How does an antibody grip a surface where greasy side chains lie among amides, histidines and a charged lysine? Burying the greasy groups is favorable, but polar groups that lose their water need new partners. This is the problem posed by a largely helical site on an HTH arsR-type domain-containing protein from Bacillus.

Target sequence: MTNTFYTETNELERAAEILRVLAHPARLQIVHLLIKKKSLHVFELQKSLSMLQVTVSQHLNKMRSHRVVSYERKGTEIHYRVDDEQVKKTVKVLIG

Starting antibody Fv: VH: QITLKESGPTLVKPTQTLTLTCTFSGFSLSNDEVVVSWIRQPPGKALEWLASINSDDMKEYNPSLKSRLTVTKDTSKNQVVLTMTNMDPVDTATYYCARIYKRATDYWGQGTLVTVSS VL: DIQMTQSPSSLSTSVGDRVTITCRASQDISNFLAWYQQKPGKAPKLLIYDATKLQSGVASRFSGSGSGTDFTFTISSLQPEDVATYFCQQLQLDVFTFGQGTKLEIK

The two are predicted to dock like this:
């Protein structure tokens, strides 16, 4: 018997979810920058990406609701990061 | 061609609620780089930003007026609606709707003068 | 909230003169600043975005400079059609505040 098993349905659903969420240039830019810098708050993302605060927040909210990014509240600031290893590997393959 | 146009009453009595509709064409609020904004200008005075709404229904309000303002959208009709409660003569102004695209307010409606008077 | 303090509040000068208007933000707004021209009875018109970039169709005599908190708008050689009120606007925070305006007149 080989070790070749069919990937379970929830593994495929999670992979598709990650791919759907990453399928946007702005979200790829945000995730790439977060991976590179480890952790950033919204104004740092705005400056680096030249986006309105509402635009950055919209993408961060979508990515957070799908667990593509995580956040931590530090006093009055919210800092975002990428903790999911599948997300990190996927972005590294696509854009290095 | 991108256009925006404000419509609604031009005369409102004190304490009444103002409802203004912005109808736009040449772009859509389904675009996540677009924000539609309401701005007013009392005669001879500075521009005052009131409210904005984006494609995800994320809303922001001028903090000094927040309790009186509501902004909503209908993306399929290319419309954004501003409601402002408890109108007072000091709220007499030209009301503009405008598009923020990326990092600037690049298209403005012609504006509608709303007079608040008994 | 970010306050935008614009100066001068009014300015009277001659055709051909260089005009300088300043805007100061109460906190760092990077380059998230725009400049507008408003003629009497008309809606504002975008002239400069990202603090320094000329909007398409705008005359090259208009320019902007600065970043952070201090910004300058310049008309290199004033023309009669430039009589208007000029406003700055910050777009760093979603409370998109305007400067008070500068009324520009010709002597």
């Amino acid at each position: 018997m080989t070790n070749t098993f069919y990937t379970e349905t929830n593994e495929l659903e999670r992979a598709a979810e990650i791919l759907r969420v990453l399928a946007h240039p702005a979200r790829l830019q945000i995730v790439h920058l977060l991976i590179k810098k480890k952790s950033l708050h919204v104004f740092e993302l705005q400056k680096s990406l030249s986006m309105l605060q509402v635009t950055v927040s919209q993408h961060l909210n979508k990515m957070r609701s799908h667990r593509v990014v995580s956040y931590e509240r530090k006093g009055t600031e919210i800092h975002y990061r990428v903790d999911d290893e599948q997300v990190k590997k996927t972005v590294k393959v696509l854009i290095g | 061609q991108i256009t925006l146009k404000e419509s609604g009453p031009t005369l409102v009595k004190p304490t009444q609620t103002l409802t203004l509709t912005c109808t736009f064409s040449g772009f859509s609020l389904s675009n996540d780089e677009v924000v539609v904004s309401w701005i007013r200008q009392p005669p001879g005075k500075a521009l005052e930003w009131l409210a904005s709404i984006n494609s995800d229904d994320m809303k922001e309000y001028n903090p000094s007026l927040k309790s009186r303002l509501t902004v909503t959208k209908d993306t399929s009709k290319n419309q954004v609606v501003l409601t402002m409660t408890n109108m007072d003569p000091v709220d007499t102004a030209t009301y503009y709707c405008a598009r923020i695209y990326k990092r600037a307010t690049d298209y403005w409606g012609q504006g509608t003068l709303v007079t608040v008077s008994s | 909230d970010i306050q935008m303090t614009q100066s001068p509040s009014s300015l009277s000068t001659s055709v051909g003169d260089r005009v300088t208007i300043t805007c100061r933000a109460s906190q760092d707004i990077s380059n998230f600043l725009a400049w507008y021209q408003q003629k009497p009875g008309k809606a504002p018109k975008l002239l400069i975005y990202d603090a320094t970039k000329l909007q398409s169709g705008v005359a090259s005599r208009f320019s902007g400079s600065g970043s952070g908190t201090d910004f300058t708008f310049t008309i290199s050689s004033l023309q009669p059609e430039d009589v208007a009120t000029y406003f700055c606007q910050q777009l760093q925070l979603d409370v998109f505040t305007f400067g008070q305006g500068t009324k520009l007149e010709i002597k």

Binder residues are marked HC (heavy chain) or LC (light chain) and numbered sequentially along each chain; unmarked residues are the target's. All structures and binding effects here are computed predictions, not experimental findings. Each variant is built on the best design so far, called the working design.

## Variant 1

Q: The mutations are D to N at HC position 56, I to T at HC 100 and R to L at HC 103. The old residues touch Q58, L52 and S50, respectively. Explain whether the variant gains or loses affinity.

A: It is predicted to lose a great deal, and no reliable bound structure emerges. Leucine cannot replace HC R103's hydrogen bond to the S50 backbone, and threonine offers L52 less nonpolar surface; either may contribute.

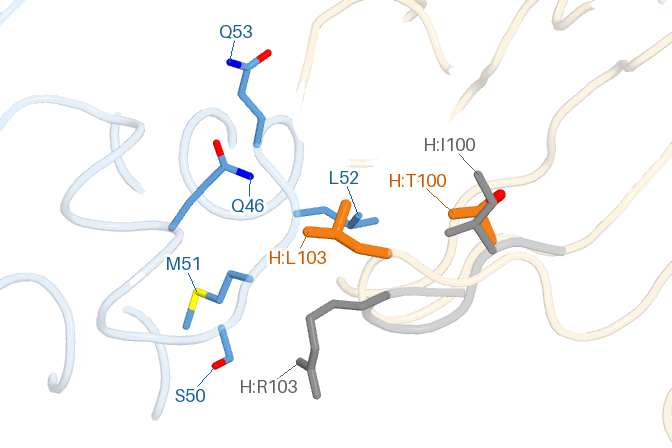
HC R to L at 103 and I to T at 100, overlaid on the earlier pose near S50 and L52, with old side chains gray, new ones orange and target residues blue. Dashes in these pictures mark polar contacts in a single prediction; the discussion ignores those that don't recur across predictions.

## Variant 2

Q: HC R103 hydrogen-bonds to S50, LC S30 meets K47 and LC L93 grazes Q53. Is binding impaired by R to E at HC position 103, S to K at LC 30 and L to I at LC 93?

A: Yes, predicted binding is severely impaired. The binder cannot be placed with confidence. Glutamate cannot donate arginine's hydrogen bond, and the new lysine may repel K47.

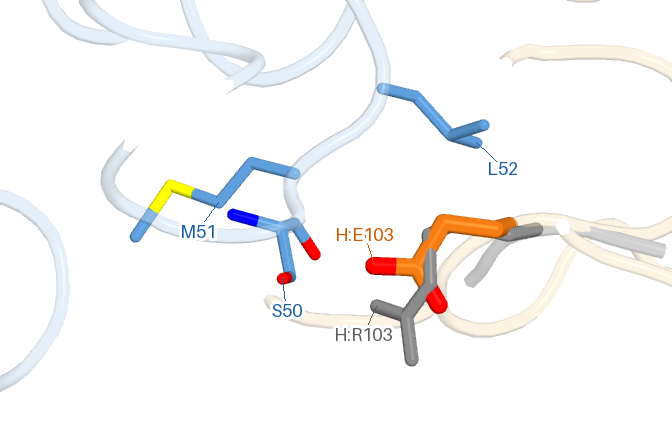
HC R to E at 103, beside S50, M51 and L52.

## Variant 3

Q: Consider D to Y at HC position 32, K to Y at HC 102 and Q to F at LC 92. The aspartate hydrogen-bonds to H24, the lysine brushes L52, and the glutamine touches F43 and hydrogen-bonds to Q46. What happens to recognition?

A: Modelled recognition improves, and this becomes the working design. HC Y32 rests against H24, Q58 and H59, while HC Y102 makes no lasting contact. LC F92 covers F43, Q46 and K47, keeping its backbone bond to Q46. Elsewhere, LC D28 gains a salt bridge to K47, LC L93 reaches F43 and HC D56 hydrogen-bonds to Q58, though LC L91 slips off L52. Better packing around F43 may help, but no mutation is isolated.

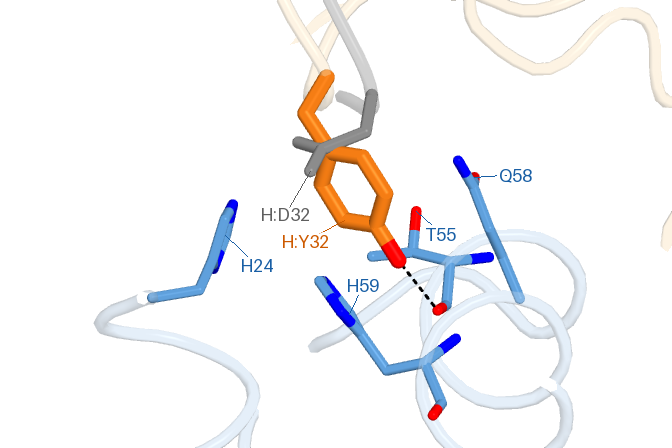
HC D to Y at 32, with H24, Q58 and H59.

## Variant 4

Q: HC S55 grazes Q58, LC F32 covers Q46, S50 and M51, and LC L93 touches F43. With S to M at HC position 55, F to T at LC 32 and L to P at LC 93, is the binder stronger or weaker?

A: Much weaker, by prediction, with no dependable binding geometry. Threonine probably cannot cover the ring's patch, and proline may distort its loop.

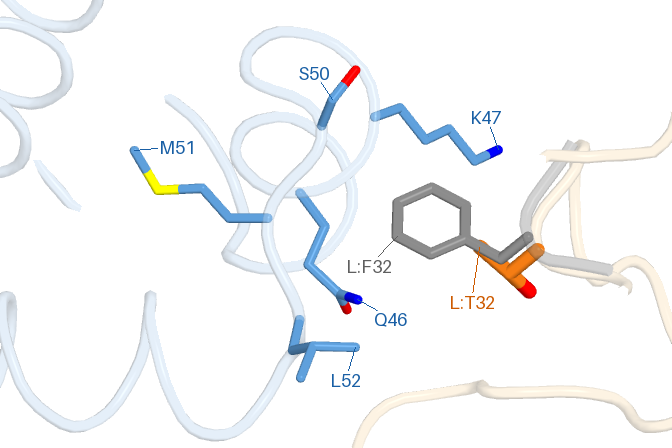
LC F to T at 32, overlaid on the earlier pose near Q46, S50 and M51.

## Variant 5

Q: HC Y32 lies against H24, Q58 and H59. Would Y to D at HC position 32 hurt binding?

A: No, it is predicted to help, and the mutation is carried forward. Aspartate restores the hydrogen bond to H24, and HC M58 gains contact with S57. A small polar partner seems to suit this histidine better than a broad ring, so variant 3 probably improves through its other mutations.

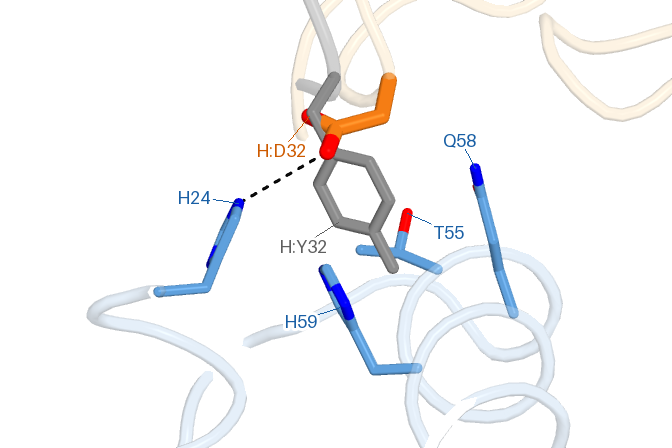
HC Y to D at 32, with H24, Q58 and H59.

## Variant 6

Q: HC R103 hydrogen-bonds to S50, LC S30 touches K47, and LC F32 spans Q46, S50 and M51. Should affinity increase with R to Y at HC position 103, S to G at LC 30 and F to I at LC 32?

A: No, a large decrease is expected. The modelled complex is unreliable, but replacing both side chains that flank S50 is a plausible cause.

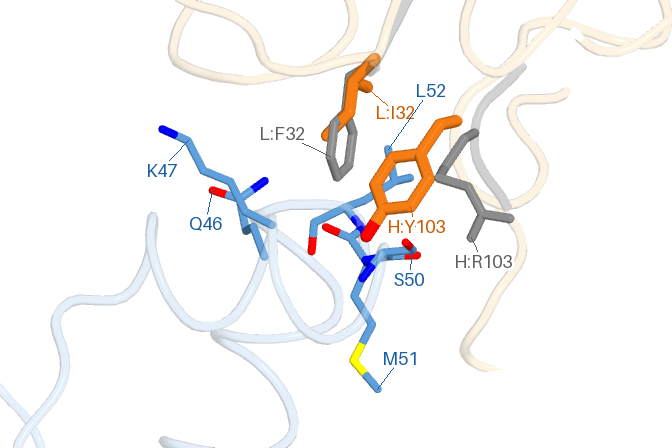
HC R to Y at 103 and LC F to I at 32, overlaid on the earlier pose around S50 and M51.

## Variant 7

Q: The LC takes D to E at position 28, F to W at 92 and L to G at 93. The aspartate pairs with K47, the phenylalanine covers F43, Q46 and K47, and the leucine touches F43. Is affinity gained or lost?

A: Predicted affinity falls sharply. LC W92 keeps the ring's contacts, but LC E28 loses the salt bridge and LC G93 only skims Q53. LC S30 leaves K47, and LC D94 loses its Q53 packing and V54 backbone bond. Glycine may loosen the loop, or tryptophan may displace its neighbors.

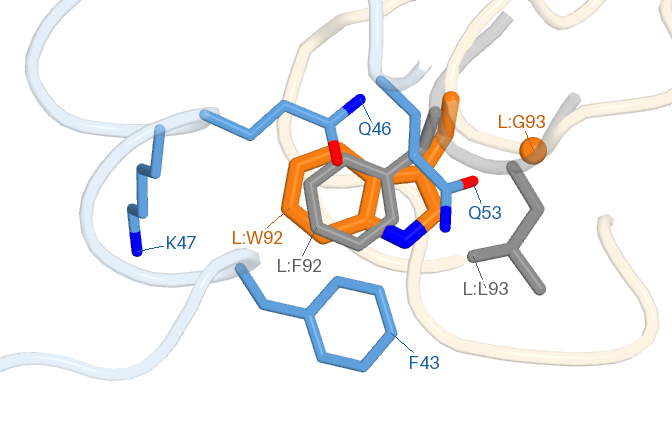
LC F to W at 92 and L to G at 93, with F43, Q46, K47 and Q53.

## Variant 8

Q: HC D32 hydrogen-bonds to H24, HC V35 grazes L52 and V54, and HC Y102 brushes L52. Is binding impaired by the HC mutations D to Y at position 32, V to I at 35 and Y to G at 102?

A: Yes, computed binding is impaired. HC Y32 contacts Q58, HC I35 meets V54 and LC F32 reaches L52, which HC G102 hardly touches. The added packing apparently fails to repay the lost H24 bond and HC M58's lost contact with S57.

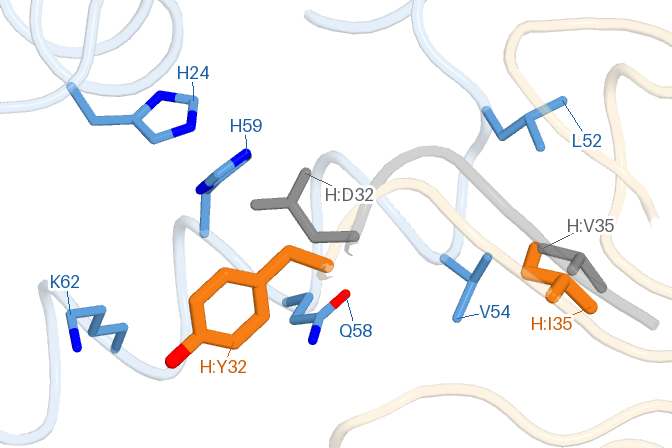
HC D to Y at 32 and V to I at 35, with H24, V54 and Q58.

## Variant 9

Q: HC D32 hydrogen-bonds to H24, LC L91 rests on L52, and LC D94 holds Q53 and V54. How do D to Y at HC position 32, L to Y at LC 91 and D to N at LC 94 affect recognition?

A: Predicted recognition suffers badly. HC Y32 touches H24 and H59 without the hydrogen bond, LC Y91 stays on L52, and LC N94 adds a bond to Q53. HC R103 loses its bond to S50. The two bulky tyrosines are the likelier culprits, since the asparagine preserves its position's contacts.

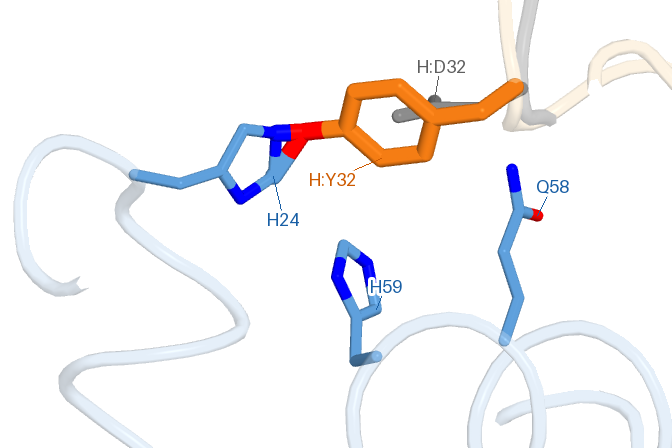
HC D to Y at 32, near H24, Q58 and H59.

## Variant 10

Q: Take D to S at HC position 32, M to A at HC 58 and L to M at LC 91. The aspartate bonds to H24, the old methionine spans V54, S57 and Q58, and the leucine meets L52. Is this a stronger or weaker binder?

A: A weaker one, as modelled. Only glancing contacts remain: HC S32 with H24 and T55, HC A58 with V54 and Q58, and LC M91 with L52. HC S55 also loses a hydrogen bond to Q58. The cost is probably shared.

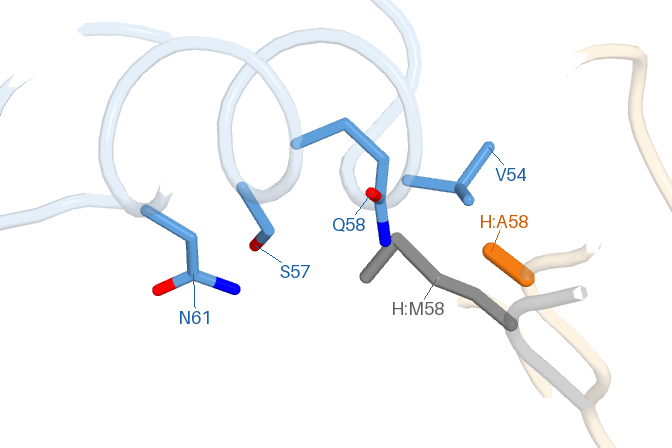
HC M to A at 58, with V54, S57 and Q58.

## Variant 11

Q: HC Y102 grazes L52, LC S30 touches K47, and LC D94 hydrogen-bonds to Q53 and V54. Would Y to K at HC position 102, S to G at LC 30 and D to N at LC 94 hurt binding?

A: No, they are predicted to help, and all enter the working design. LC N94 adds a hydrogen bond to Q53, while HC K102 and LC G30 merely brush L52 and K47, respectively. LC F32 gains K47, though HC S55 loses its Q58 bond. Unlike aspartate, asparagine's side chain donates as well as accepts hydrogen bonds, which may suit Q53, but its share of the gain is not isolated.

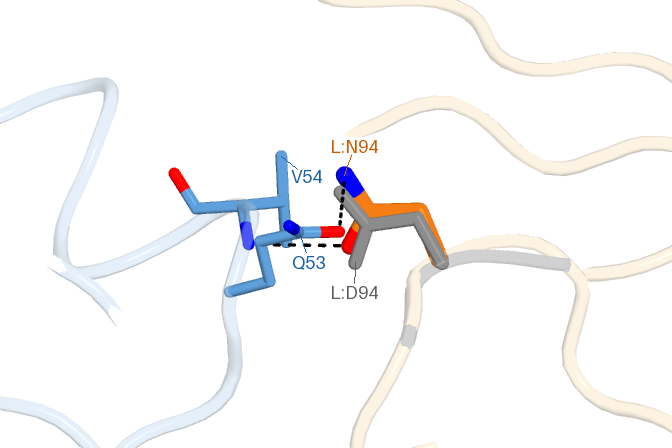
LC D to N at 94, with Q53 and V54.

## Variant 12

Q: LC L91 now makes only light contact with L52. Is L to G at LC position 91 expected to increase affinity?

A: No, a steep decrease is expected, and no trustworthy complex emerges. So faint a contact does not explain this; leucine may support the shape of its loop.

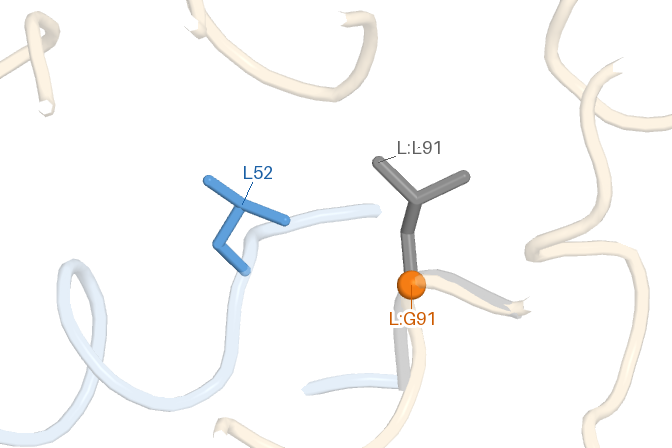
LC L to G at 91, beside L52.

## Variant 13

Q: LC F92 covers F43, Q46 and K47. Explain whether F to V at LC position 92 gains or loses affinity.

A: It loses heavily in the prediction. Valine keeps F43 and the backbone bond to Q46, but no longer lies against Q46 or K47. LC L93 leaves F43 as LC D28 meets it. This single mutation suggests that a small nonpolar group cannot replace the ring's reach.

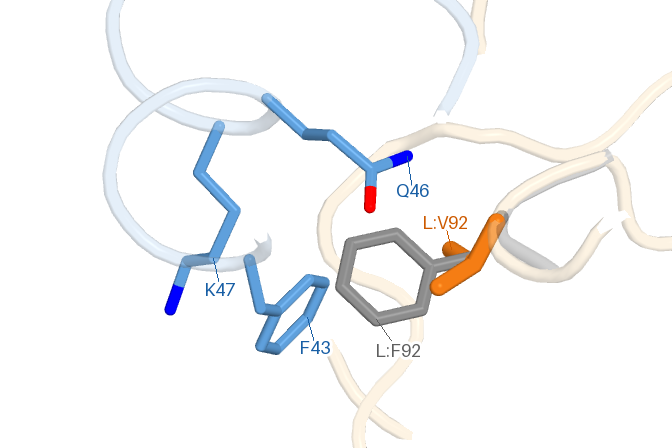
LC F to V at 92, with F43, Q46 and K47.

## Variant 14

Q: HC S55 just brushes Q58. Is binding impaired by S to Y at HC position 55?

A: Yes, modelled binding is impaired. Tyrosine only skims Q58 and H59, so the contacts offer little explanation. Its bulk may fit poorly at this polar edge.

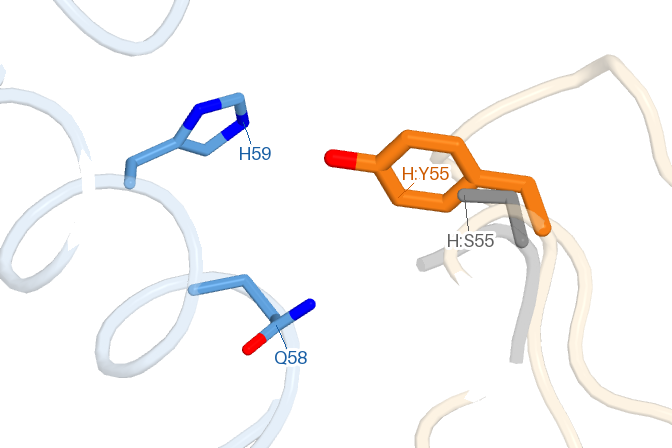
HC S to Y at 55, with Q58 and H59.

## Variant 15

Q: HC M58 spans V54, S57 and Q58, HC K102 grazes L52, and LC D28 pairs with K47. How does recognition respond to M to H at HC position 58, K to F at HC 102 and D to W at LC 28?

A: It is predicted to suffer greatly, leaving the bound arrangement uncertain. Tryptophan cannot form the salt bridge, and histidine may follow the helix less well than flexible methionine.

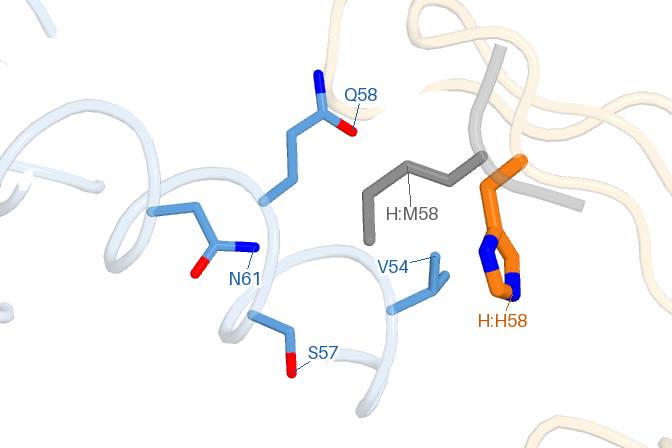
HC M to H at 58, with V54, S57 and Q58.

## Variant 16

Q: HC D32 hydrogen-bonds to H24. Does D to Y at HC position 32, alone, give a stronger or weaker binder?

A: A far weaker one is predicted. Tyrosine lies against H24, P25 and A26, and its neighbors shift: HC D56 trades Q58 for H24, HC M58 trades V54 for H59, and HC N54 loses its Q58 bond. The ring seems to push the HC out of register, consistent with variant 5's preference for aspartate.

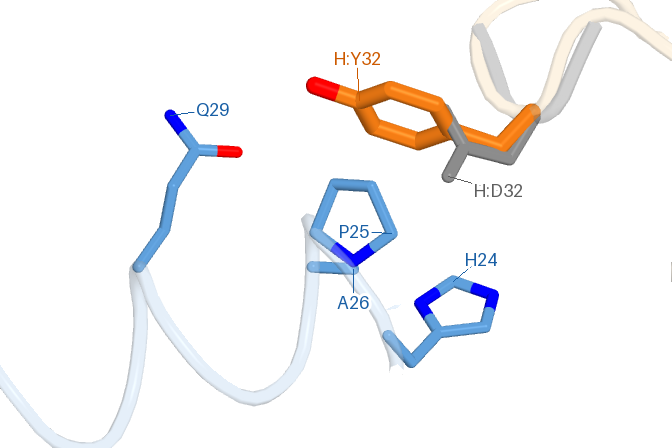
HC D to Y at 32 near H24, P25 and A26, with the old binder overlaid on the new pose.

## Variant 17

Q: HC M58 spans V54, S57 and Q58, LC D28 pairs with K47, and LC F92 covers F43, Q46 and K47. Would M to H at HC position 58, D to E at LC 28 and F to L at LC 92 hurt?

A: Yes, they are predicted to hurt considerably. LC E28 keeps the salt bridge, but HC H58 retains only V54 and LC L92 loses K47. Reduced packing is the likely cost.

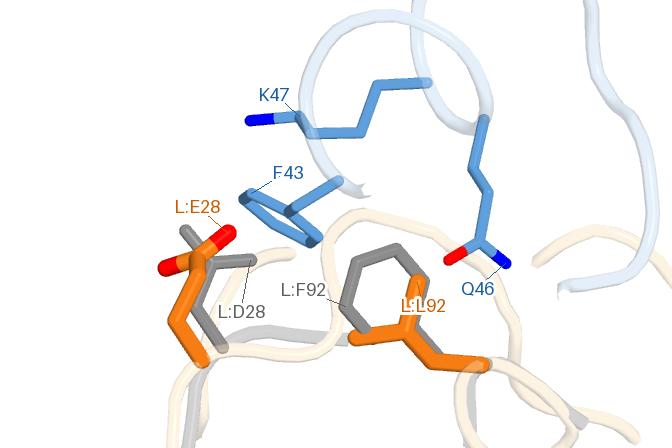
LC F to L at 92 and D to E at 28, with F43, Q46 and K47.

## Variant 18

Q: HC D32 bonds to H24, HC D56 touches Q58, and LC F32 covers Q46, K47, S50 and M51. Should affinity rise with D to S at HC position 32, D to R at HC 56 and F to G at LC 32?

A: No, a large drop is expected, with no convincing placement of the binder. Removing the ring probably leaves a gap, though losing either aspartate could also matter.

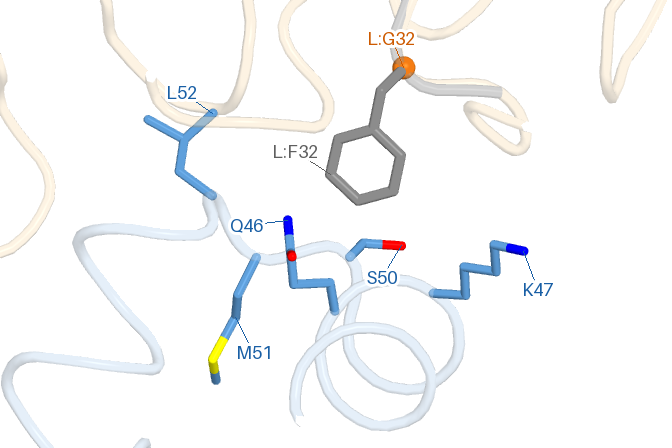
LC F to G at 32, overlaid on the earlier pose near Q46, K47, S50 and M51.

## What the target wants

The best design is variant 11: VH: QITLKESGPTLVKPTQTLTLTCTFSGFSLSNDEVVVSWIRQPPGKALEWLASINSDDMKEYNPSLKSRLTVTKDTSKNQVVLTMTNMDPVDTATYYCARIYKRATDYWGQGTLVTVSS VL: DIQMTQSPSSLSTSVGDRVTITCRASQDIGNFLAWYQQKPGKAPKLLIYDATKLQSGVASRFSGSGSGTDFTFTISSLQPEDVATYFCQQLFLNVFTFGQGTKLEIK

Its predicted binding is far better than the start's. It differs only in the LC, by S to G at position 30, Q to F at 92 and D to N at 94.

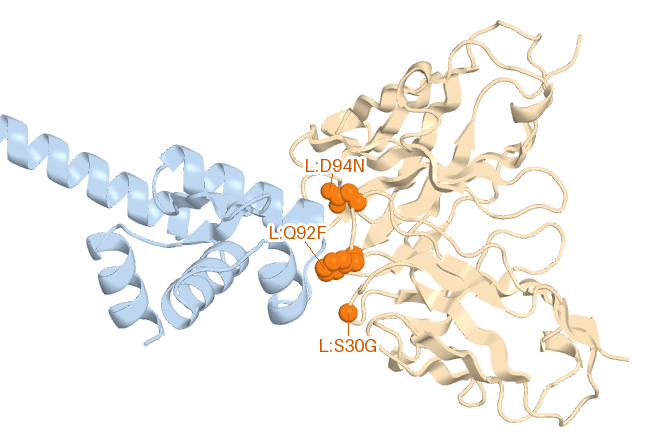
The final complex, with the target pale blue, the binder pale orange and side chains that differ from the start as orange spheres.

The predictions favor phenylalanines at LC 92 and LC 32 over the patch formed by F43, Q46, K47, S50 and M51, and flexible methionine at HC 58 along V54, S57 and Q58. Around these they favor matched polar partners: HC D32 for H24, HC N54 for Q58, HC R103 for the S50 backbone, LC D28 for K47, and LC N94 for Q53 and the V54 backbone.

Single mutations give the firmest guidance: avoid tyrosine at HC 32 or HC 55, valine in place of the LC 92 ring, and glycine in place of LC L91. The other preferences rest on modelled contacts and combined mutations, which also caution against replacing HC R103, shrinking LC F32, or putting glycine or proline at LC 93.